# A minibinder against bacterial peptide deformylase

Target, bacterial peptide deformylase: MAILPVLVYPDPELKKVSEPVDFNEDLSEVLKDLLETMYDAPGCVGLAAPQCGIHKRILIVDASRNPKVESKYGLMIIINPIIEYSEGEVLAREGCLSLPDLTANVKRAQKIRARFWNENGEEREIEVSDFEARVVLHELDHLDGILFLDRVSSLKTDVFRRKQYMKKEDKAKDKPAVPQTNAPETAGS

Starting binder: QEIETFEEQLELYMKMFGKDNEKKFYKVFDPIFQEYYEALENGDEERLRELDQEFDDELSDFYKSF

Structure prediction before any mutation:
Amino acid sequence: MAILPVLVYPDPELKKVSEPVDFNEDLSEVLKDLLETMYDAPGCVGLAAPQCGIHKRILIVDASRNPKVESKYGLMIIINPIIEYSEGEVLAREGCLSLPDLTANVKRAQKIRARFWNENGEEREIEVSDFEARVVLHELDHLDGILFLDRVSSLKTDVFRRKQYMKKEDKAKDKPAVPQTNAPETAGS
Amino acid sequence: QEIETFEEQLELYMKMFGKDNEKKFYKVFDPIFQEYYEALENGDEERLRELDQEFDDELSDFYKSF
């Protein structure tokens, strides 16, 4: 049993691009440890291997841990993913174990089709939308060394303090930016 | 009506960039803040808009330097 340390920004290991998995290698211990790490974190709905210093193209998602959404697939172990199709755009709030003090409003595709291999080396194709799609895309970005800070339209207006871990863990929703008070062209007073 | 203070926004930036980078942050951004306050006092709306964009751009560049 191993709860892996989760790397925290600005650790440069988070910016590395992960390598494809070769299915000749035994992944059972890595997958077991990643699953234990995700489920140990309260309300965590996804985890990518590079967040634990394992630079392989492996991510896990369980959107059913968010009680406010219907999860089409529940727990997914996603290896060597390729996004084949995406459509739409949704702005919503994201958090990340690797950015424990921050949340941000991030635009992502509303619906995606993804192809990948599961824990048994079997090829799968899925379609997911809204929150479940957002989680997949968030974790996929980690495989390319991309954090949600890289995705915001403005670091000034779209990034926020994480108020409390337990209160904010499942709140990825559309929110307007707060008024600018330090350099606003259009602010009244 | 809720308005974030300058101090609250600075605290956010320190979380975003790390407390150890505070001195570097102010070295980069204090000139922009000074020009902003001068433009505000002079009512120079065009300069304020330029400085807002410069601040946005510099935040992005500062983040990418890590």
């Amino acid at each position: 049993m191993a709860i892996l340390p989760v790397l925290v920004y600005p650790d440069p290991e988070l910016k590395k691009v992960s390598e494809p998995v070769d299915f000749n290698e035994d992944l059972s211990e890595v997958l077991k440890d990643l699953l234990e790490t995700m489920y140990d974190a309260p309300g965590c709905v996804g985890l990518a291997a590079p967040q634990c210093g394992i630079h392989k193209r492996i991510l896990i998602v369980d959107a059913s841990r968010n009680p406010k959404v219907e999860s089409k697939y529940g727990l997914m172990i996603i290896i060597n993913p390729i996004i084949e199709y995406s459509e739409g755009e949704v702005l919503a709030r994201e958090g990340c174990l690797s950015l424990p003090d921050l949340t941000a409003n991030v635009k992502r595709a509303q619906k995606i089709r993804a192809r990948f291999w599961n824990e048994n080396g079997e090829e799968r194709e899925i379609e997911v939308s809204d929150f479940e799609a957002r989680v997949v895309l968030h974790e996929l970005d980690h495989l390319d060394g991309i954090l949600f800070l890289d995705r915001v339209s403005s670091l000034k207006t779209d990034v926020f303090r994480r108020k409390q871990y337990m209160k904010k863990e499942d709140k990825a929703k559309d929110k307007p930016a707060v008024p600018q008070t330090n350099a606003p062209e259009t602010a009244g007073s | 009506q809720e308005i974030e203070t300058f101090e609250e926004q600075l605290e956010l930036y320190m979380k975003m960039f790390g407390k150890d980078n505070e001195k570097k942050f102010y070295k980069v951004f204090d000139p922009i803040f000074q020009e902003y306050y001068e433009a505000l006092e002079n009512g120079d709306e065009e300069r304020l808009r330029e400085l807002d964009q410069e601040f946005d751009d510099e935040l992005s560049d500062f983040y990418k330097s890590f």

All structures and binding effects described here were computational predictions, and none was measured experimentally.

## The binder's helices and chain ends

The first variant, S60T, left the predicted affinity about the same. The starting design had no reliable docked position, so Ser60 in binder helix 3 had no contacts to compare. The new threonine only grazed target Leu155, and the starting sequence remained the working design.

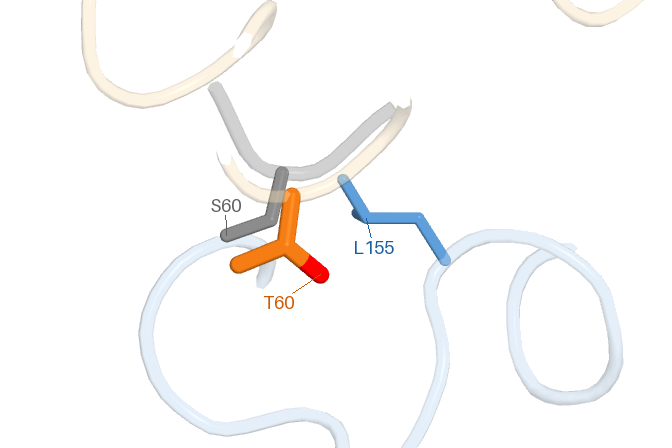
S60T near target Leu155, with the old side chain gray, the new one orange and target residues blue. Here and below, any dashes link polar atoms that lie close in one sampled model; the description keeps to bonds found in a majority of the models.

With Q9M/E22S/Y63F, the modelled complex weakened. These mutations removed an amide from helix 1, a charge from helix 2 and a hydroxyl from helix 3. Neither sequence docked convincingly, so contacts could not explain the loss, and the variant was dropped.

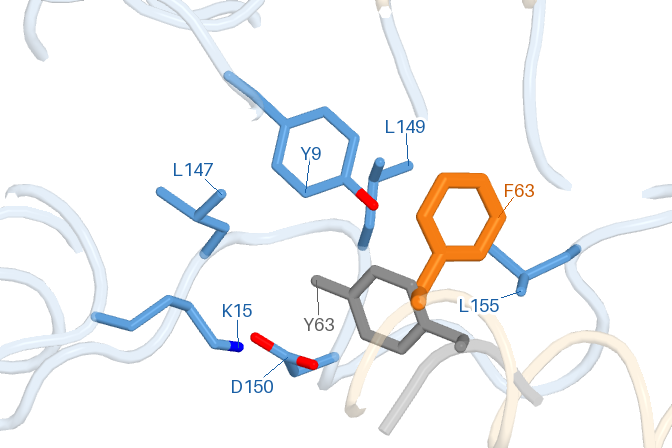
Y63F with target Tyr9, Lys15, Leu147, Leu149, Asp150 and Leu155.

Y13N was classed as reducing predicted affinity and was set aside. Placement was again uncertain before and after. Asparagine is smaller than tyrosine and less suited to a helix, either of which may have hurt helix 1.

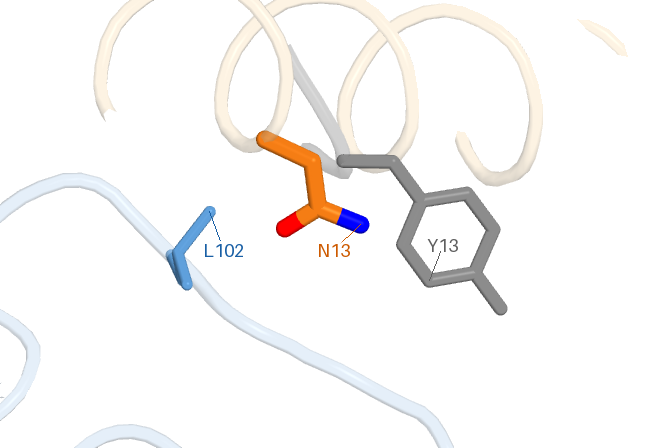
Y13N near target Leu102, with the old binder laid onto the new pose.

Next to the working design, E8R/D56H/Y63S was predicted to bind worse and was not kept. It reversed a charge in helix 1 and took an acid and an aromatic ring from helix 3, but no dependable pose showed which mattered.

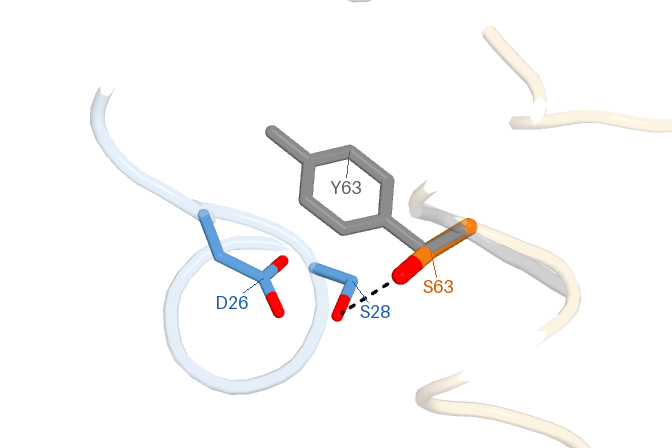
Y63S with target Asp26 and Ser28, the old binder laid onto the new pose.

Adding E2D left the binder's computed grip essentially unchanged. The shorter acid in the N-terminal loop found no lasting partner on the target, and Glu2 stayed.

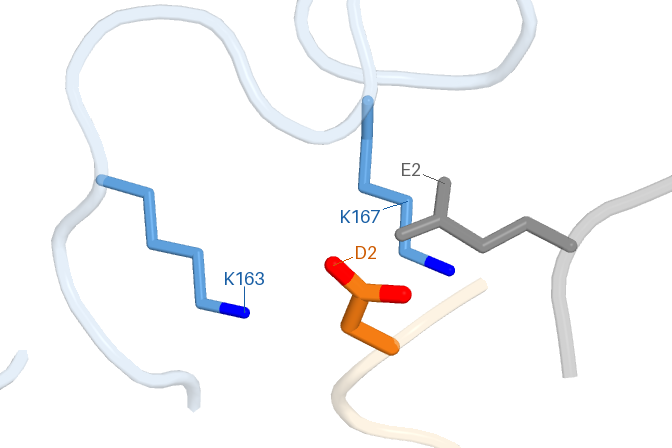
E2D with target Lys163 and Lys167, the old binder laid onto the new pose.

For D52N, predicted affinity was also about the same. Neutralizing this helix 3 acid left the docking unresolved, so the starting sequence was still the working design.

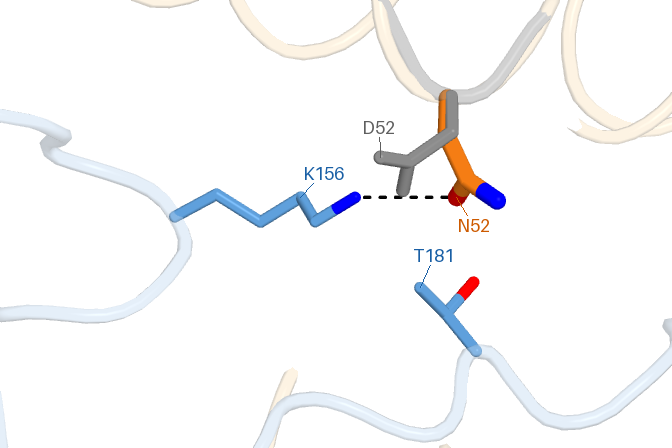
D52N with target Lys156 and Thr181, the old binder laid onto the new pose.

Owing to F66L, the modelled complex strengthened, and this variant became the working design. Leu66, at the binder's C-terminus, made no persistent contact with the target, so the contacts did not explain the gain. The binder did, however, now have a pose from which interactions could be read.

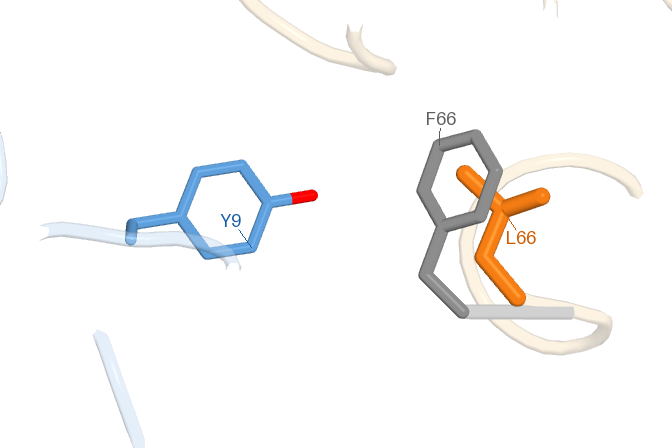
F66L with target Tyr9.

## Helix 1 and the N-terminal loop

E4L/M14A/M16V was classed as greatly enhancing predicted affinity and was carried forward. In the loop, Glu4 had formed a salt bridge with target Arg161, whereas Leu4 packed against that residue. An arginine can suit either partner, because its charged tip sits on a hydrocarbon stalk. Position 14 had no stable target contact as methionine or alanine. Met16 had made a backbone hydrogen bond to target Tyr9 and leaned on Leu155 and Val159, while the smaller Val16 rested against target Tyr9 and Leu102.

The whole binder also shifted. Its Gln9 and Tyr13 gained hydrogen bonds to the backbone of target Lys156 and Leu155, respectively. Binder Leu12 exchanged target Phe160 for Leu102, and binder Phe17 left target Leu155. This reseating of helix 1 plausibly produced the gain, though no single mutation could be credited.

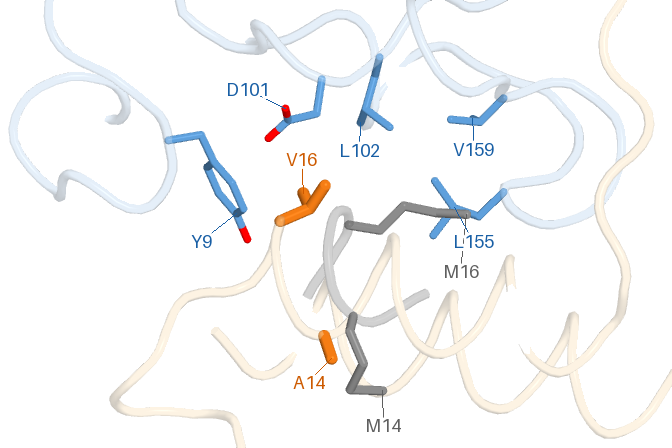
M16V and M14A with target Tyr9, Asp101, Leu102, Leu155 and Val159.

Compared with the new working design, Y13F was expected to bind worse and was discarded. Phenylalanine kept the packing against target Leu155 and Val159 but could not hydrogen-bond to the Leu155 backbone. Because the two side chains differ only by a hydroxyl, this was a clean suggestion that the bond mattered.

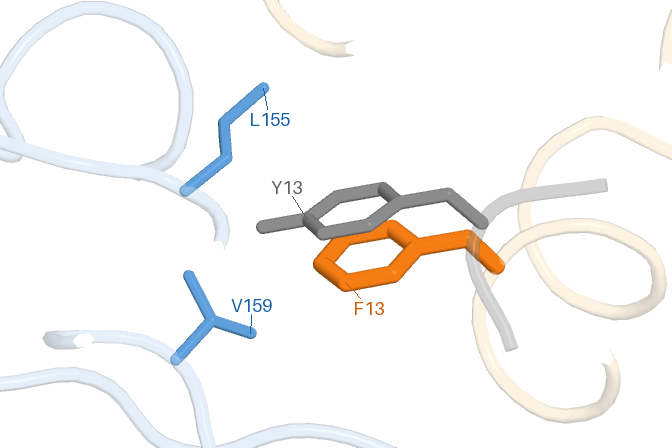
Y13F with target Leu155 and Val159.

Grafting L12D/F17Q/D56E onto the working design sharply loosened its predicted grip, and the binder lost its defined pose. Leu12 had lain against target Leu102 and Arg161, and Phe17 against target Tyr9. Asp56 had hydrogen-bonded to target Ser154 while touching Lys156. Placing polar groups on nonpolar patches was a likely cost, and the longer acid may also have fitted poorly. None of these mutations was kept.

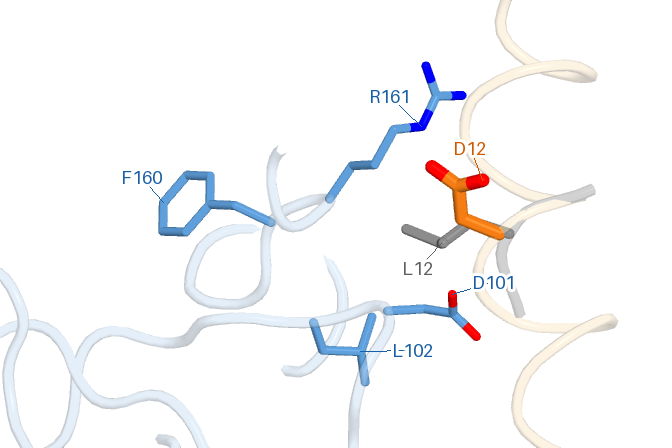
L12D with target Asp101, Leu102, Phe160 and Arg161, the variant laid onto the earlier design's pose.

## Around target Lys156, Phe160 and the neighboring residues

For Y37K/D52E/F55Y, predicted affinity improved, and the variant became the working design. Position 37 in helix 2 had no regular target contact before or after. In helix 3, Asp52 had packed and formed a salt bridge with target Lys156, which Glu52 merely brushed. Tyr55 lay against that lysine as Phe55 had. The contacts did not account for the gain, but they suggested that this salt bridge was dispensable.

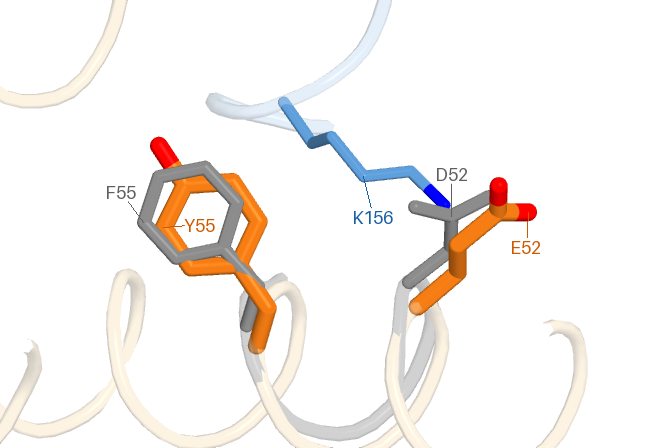
D52E and F55Y with target Lys156.

With E2D, tried again in this new background, the modelled complex held about as well as before. Glu2 had only skimmed target Phe160, whereas Asp2 packed against it and formed a salt bridge with target Arg93. Ion pairs from a mobile chain end often add little, since water competes for both charges, and that may have applied here. Glu2 was retained.

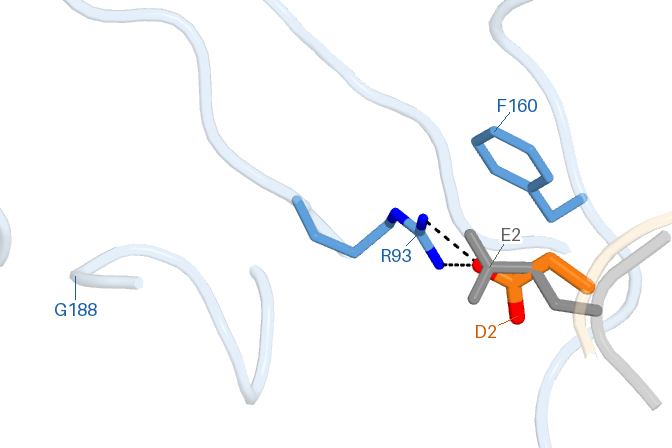
E2D with target Arg93, Phe160 and Gly188.

Y13P was classed as severely reducing predicted affinity and was rejected. Tyr13 had supplied both a hydrogen bond and packing at target Leu155, along with packing at Val159, and without it no reliable pose remained. Proline lacks the ring and hydroxyl of tyrosine as well as the backbone NH a helix needs, so it probably disturbed helix 1 too.

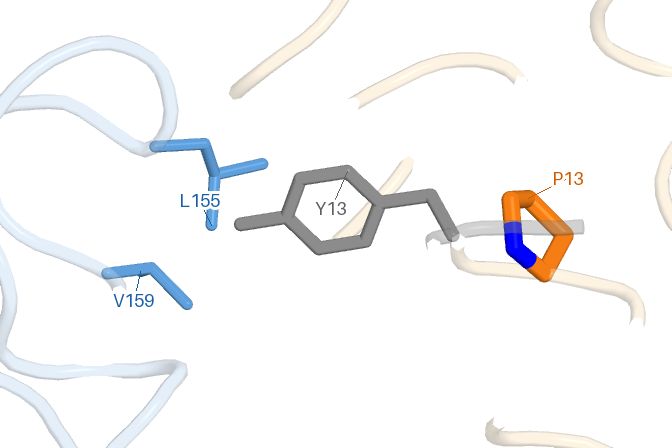
Y13P with target Leu155 and Val159.

Next to the working design, E2R/L12V/E52H was predicted to bind far worse and was dropped. The pose shifted, and Arg2, replacing the glutamate near target Phe160, sat close to the like charge of target Arg161. Val12 kept the contact with Arg161 but no longer reached Leu102. His52 gained a backbone hydrogen bond to target Lys156. Repulsion and lost packing could each have outweighed that bond.

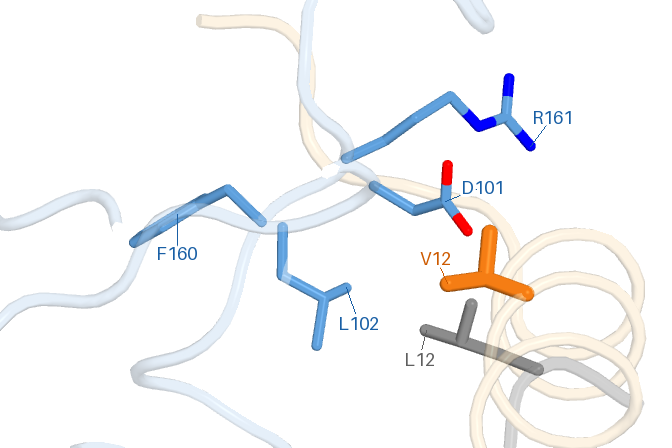
L12V with target Asp101, Leu102, Phe160 and Arg161.

Introducing L12I/E52Q/D56V greatly loosened the computed grip, so the working design stood. Ile12 still met target Leu102 and Arg161, and Gln52 packed more closely on Lys156 than the glutamate had. Val56 also touched Lys156 but gave up the hydrogen bond to Ser154 and the negative charge beside the lysine. That was the most visible loss, although isoleucine and valine, which branch close to the backbone, may also have suited their helices poorly.

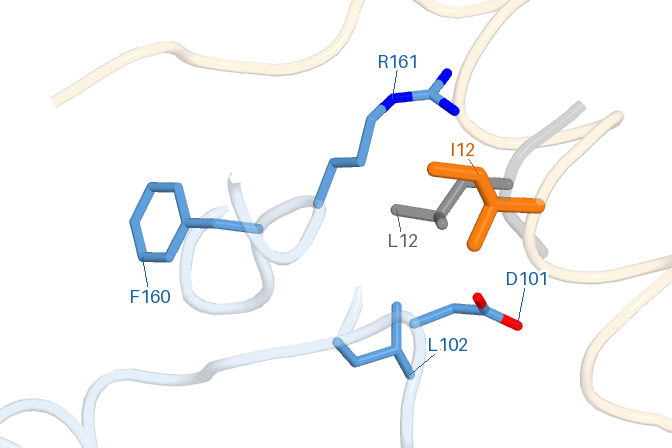
L12I with target Asp101, Leu102, Phe160 and Arg161.

For E2Y/Q9W/L59I, predicted affinity fell steeply, and the variant, which had no trustworthy pose, was discarded. Glu2 had contributed little contact, but binder Gln9 had hydrogen-bonded to the backbone of target Lys156, and Leu59 had packed against target Leu155. A bulky tryptophan probably could not copy the glutamine's geometry, though the simultaneous changes left that uncertain.

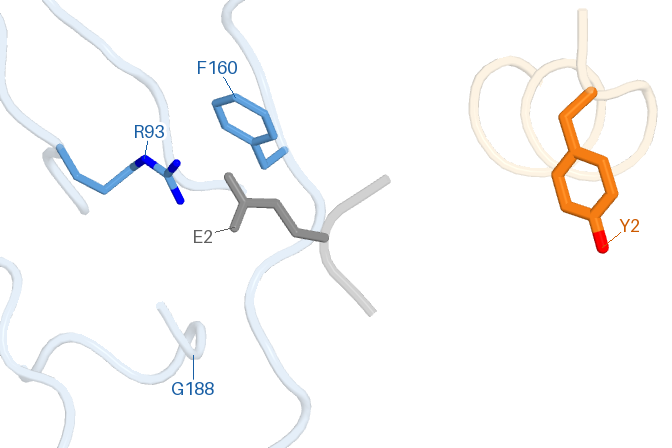
E2Y with target Arg93, Phe160 and Gly188, the variant laid onto the earlier design's pose.

Owing to E2Q/F17G/E52Q, the modelled complex weakened greatly and lost its defined pose, so these mutations were left behind. Both glutamates had touched the target only lightly, while Phe17 had packed against target Tyr9. Glycine removes that ring and tends to destabilize helices, which made it the likeliest cause, but losing negative charge near a basic surface may have contributed.

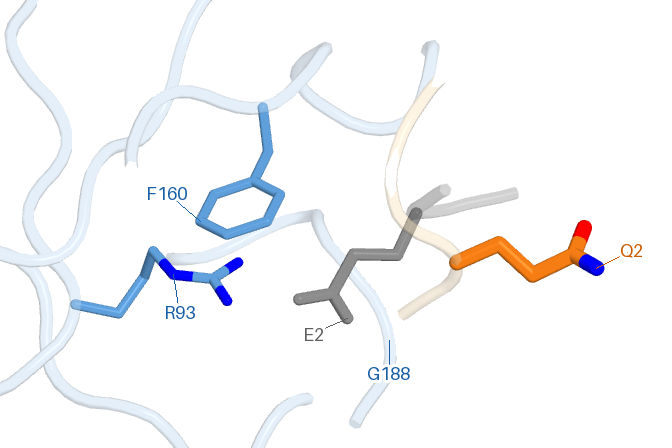
E2Q with target Arg93, Phe160 and Gly188, the variant laid onto the earlier design's pose.

Y13M was classed as reducing predicted affinity and was not adopted. Methionine lost both the hydrogen bond and the packing at target Leu155 and scarcely reached Val159. Binder Gln9 moved its hydrogen bond from the backbone of target Lys156 to that of Leu155, apparently without making up the loss. A flexible nonpolar chain seemed unable to replace tyrosine's ring and hydroxyl.

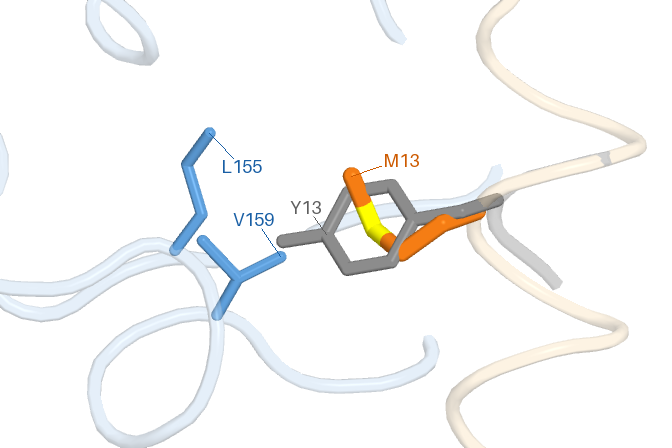
Y13M with target Leu155 and Val159.

## The whole interface

The best design carried E4L/M14A/M16V/Y37K/D52E/F55Y/F66L. It had a confidently modelled interface and was predicted to bind far better than the starting sequence.

Final binder: QEILTFEEQLELYAKVFGKDNEKKFYKVFDPIFQEYKEALENGDEERLRELEQEYDDELSDFYKSL

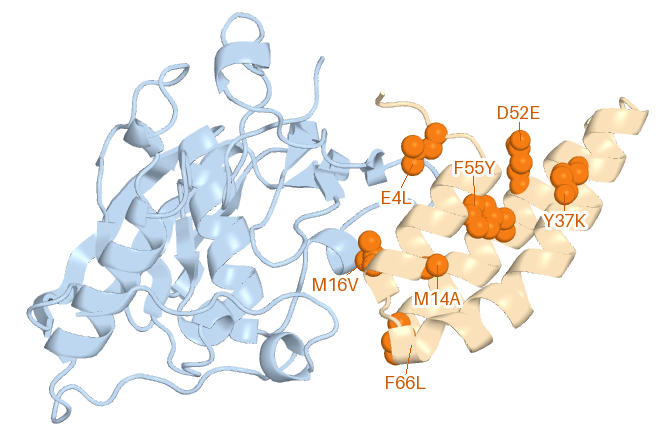
The final complex, with the target pale blue, the binder pale orange and side chains that differ from the start as orange spheres.

The predictions favored a binder that held the target's Ser154–Lys156 loop with helices 1 and 3. Binder Tyr13 had the clearest support, with a ring against Leu155 and Val159 and a hydrogen bond to the Leu155 backbone, and every replacement tried fared worse. Binder Gln9 and Asp56 added polar side chains that bonded to the Lys156 backbone and to Ser154.

Around these, the models favored nonpolar packing: binder Leu4 and Leu12 on target Arg161, Leu12 and Val16 on Leu102, Val16 and Phe17 on Tyr9, Tyr55 on Lys156 and Leu59 on Leu155. Binder Lys15 formed a salt bridge with target Asp101. Binder Tyr63 lay against target Tyr9, Leu149, Asp150 and Leu155 and hydrogen-bonded to Asp150. These roles rested on the modelled contacts and, at most, on combined mutations, so they were less certain.

The predictions argued against proline or glycine in helix 1, polar or smaller residues at positions 12 and 17, loss of the hydrogen-bonding groups at 9, 13 and 56, and positive charge at position 2 near target Arg161. They gave little reason to chase salt bridges at the edge of the interface.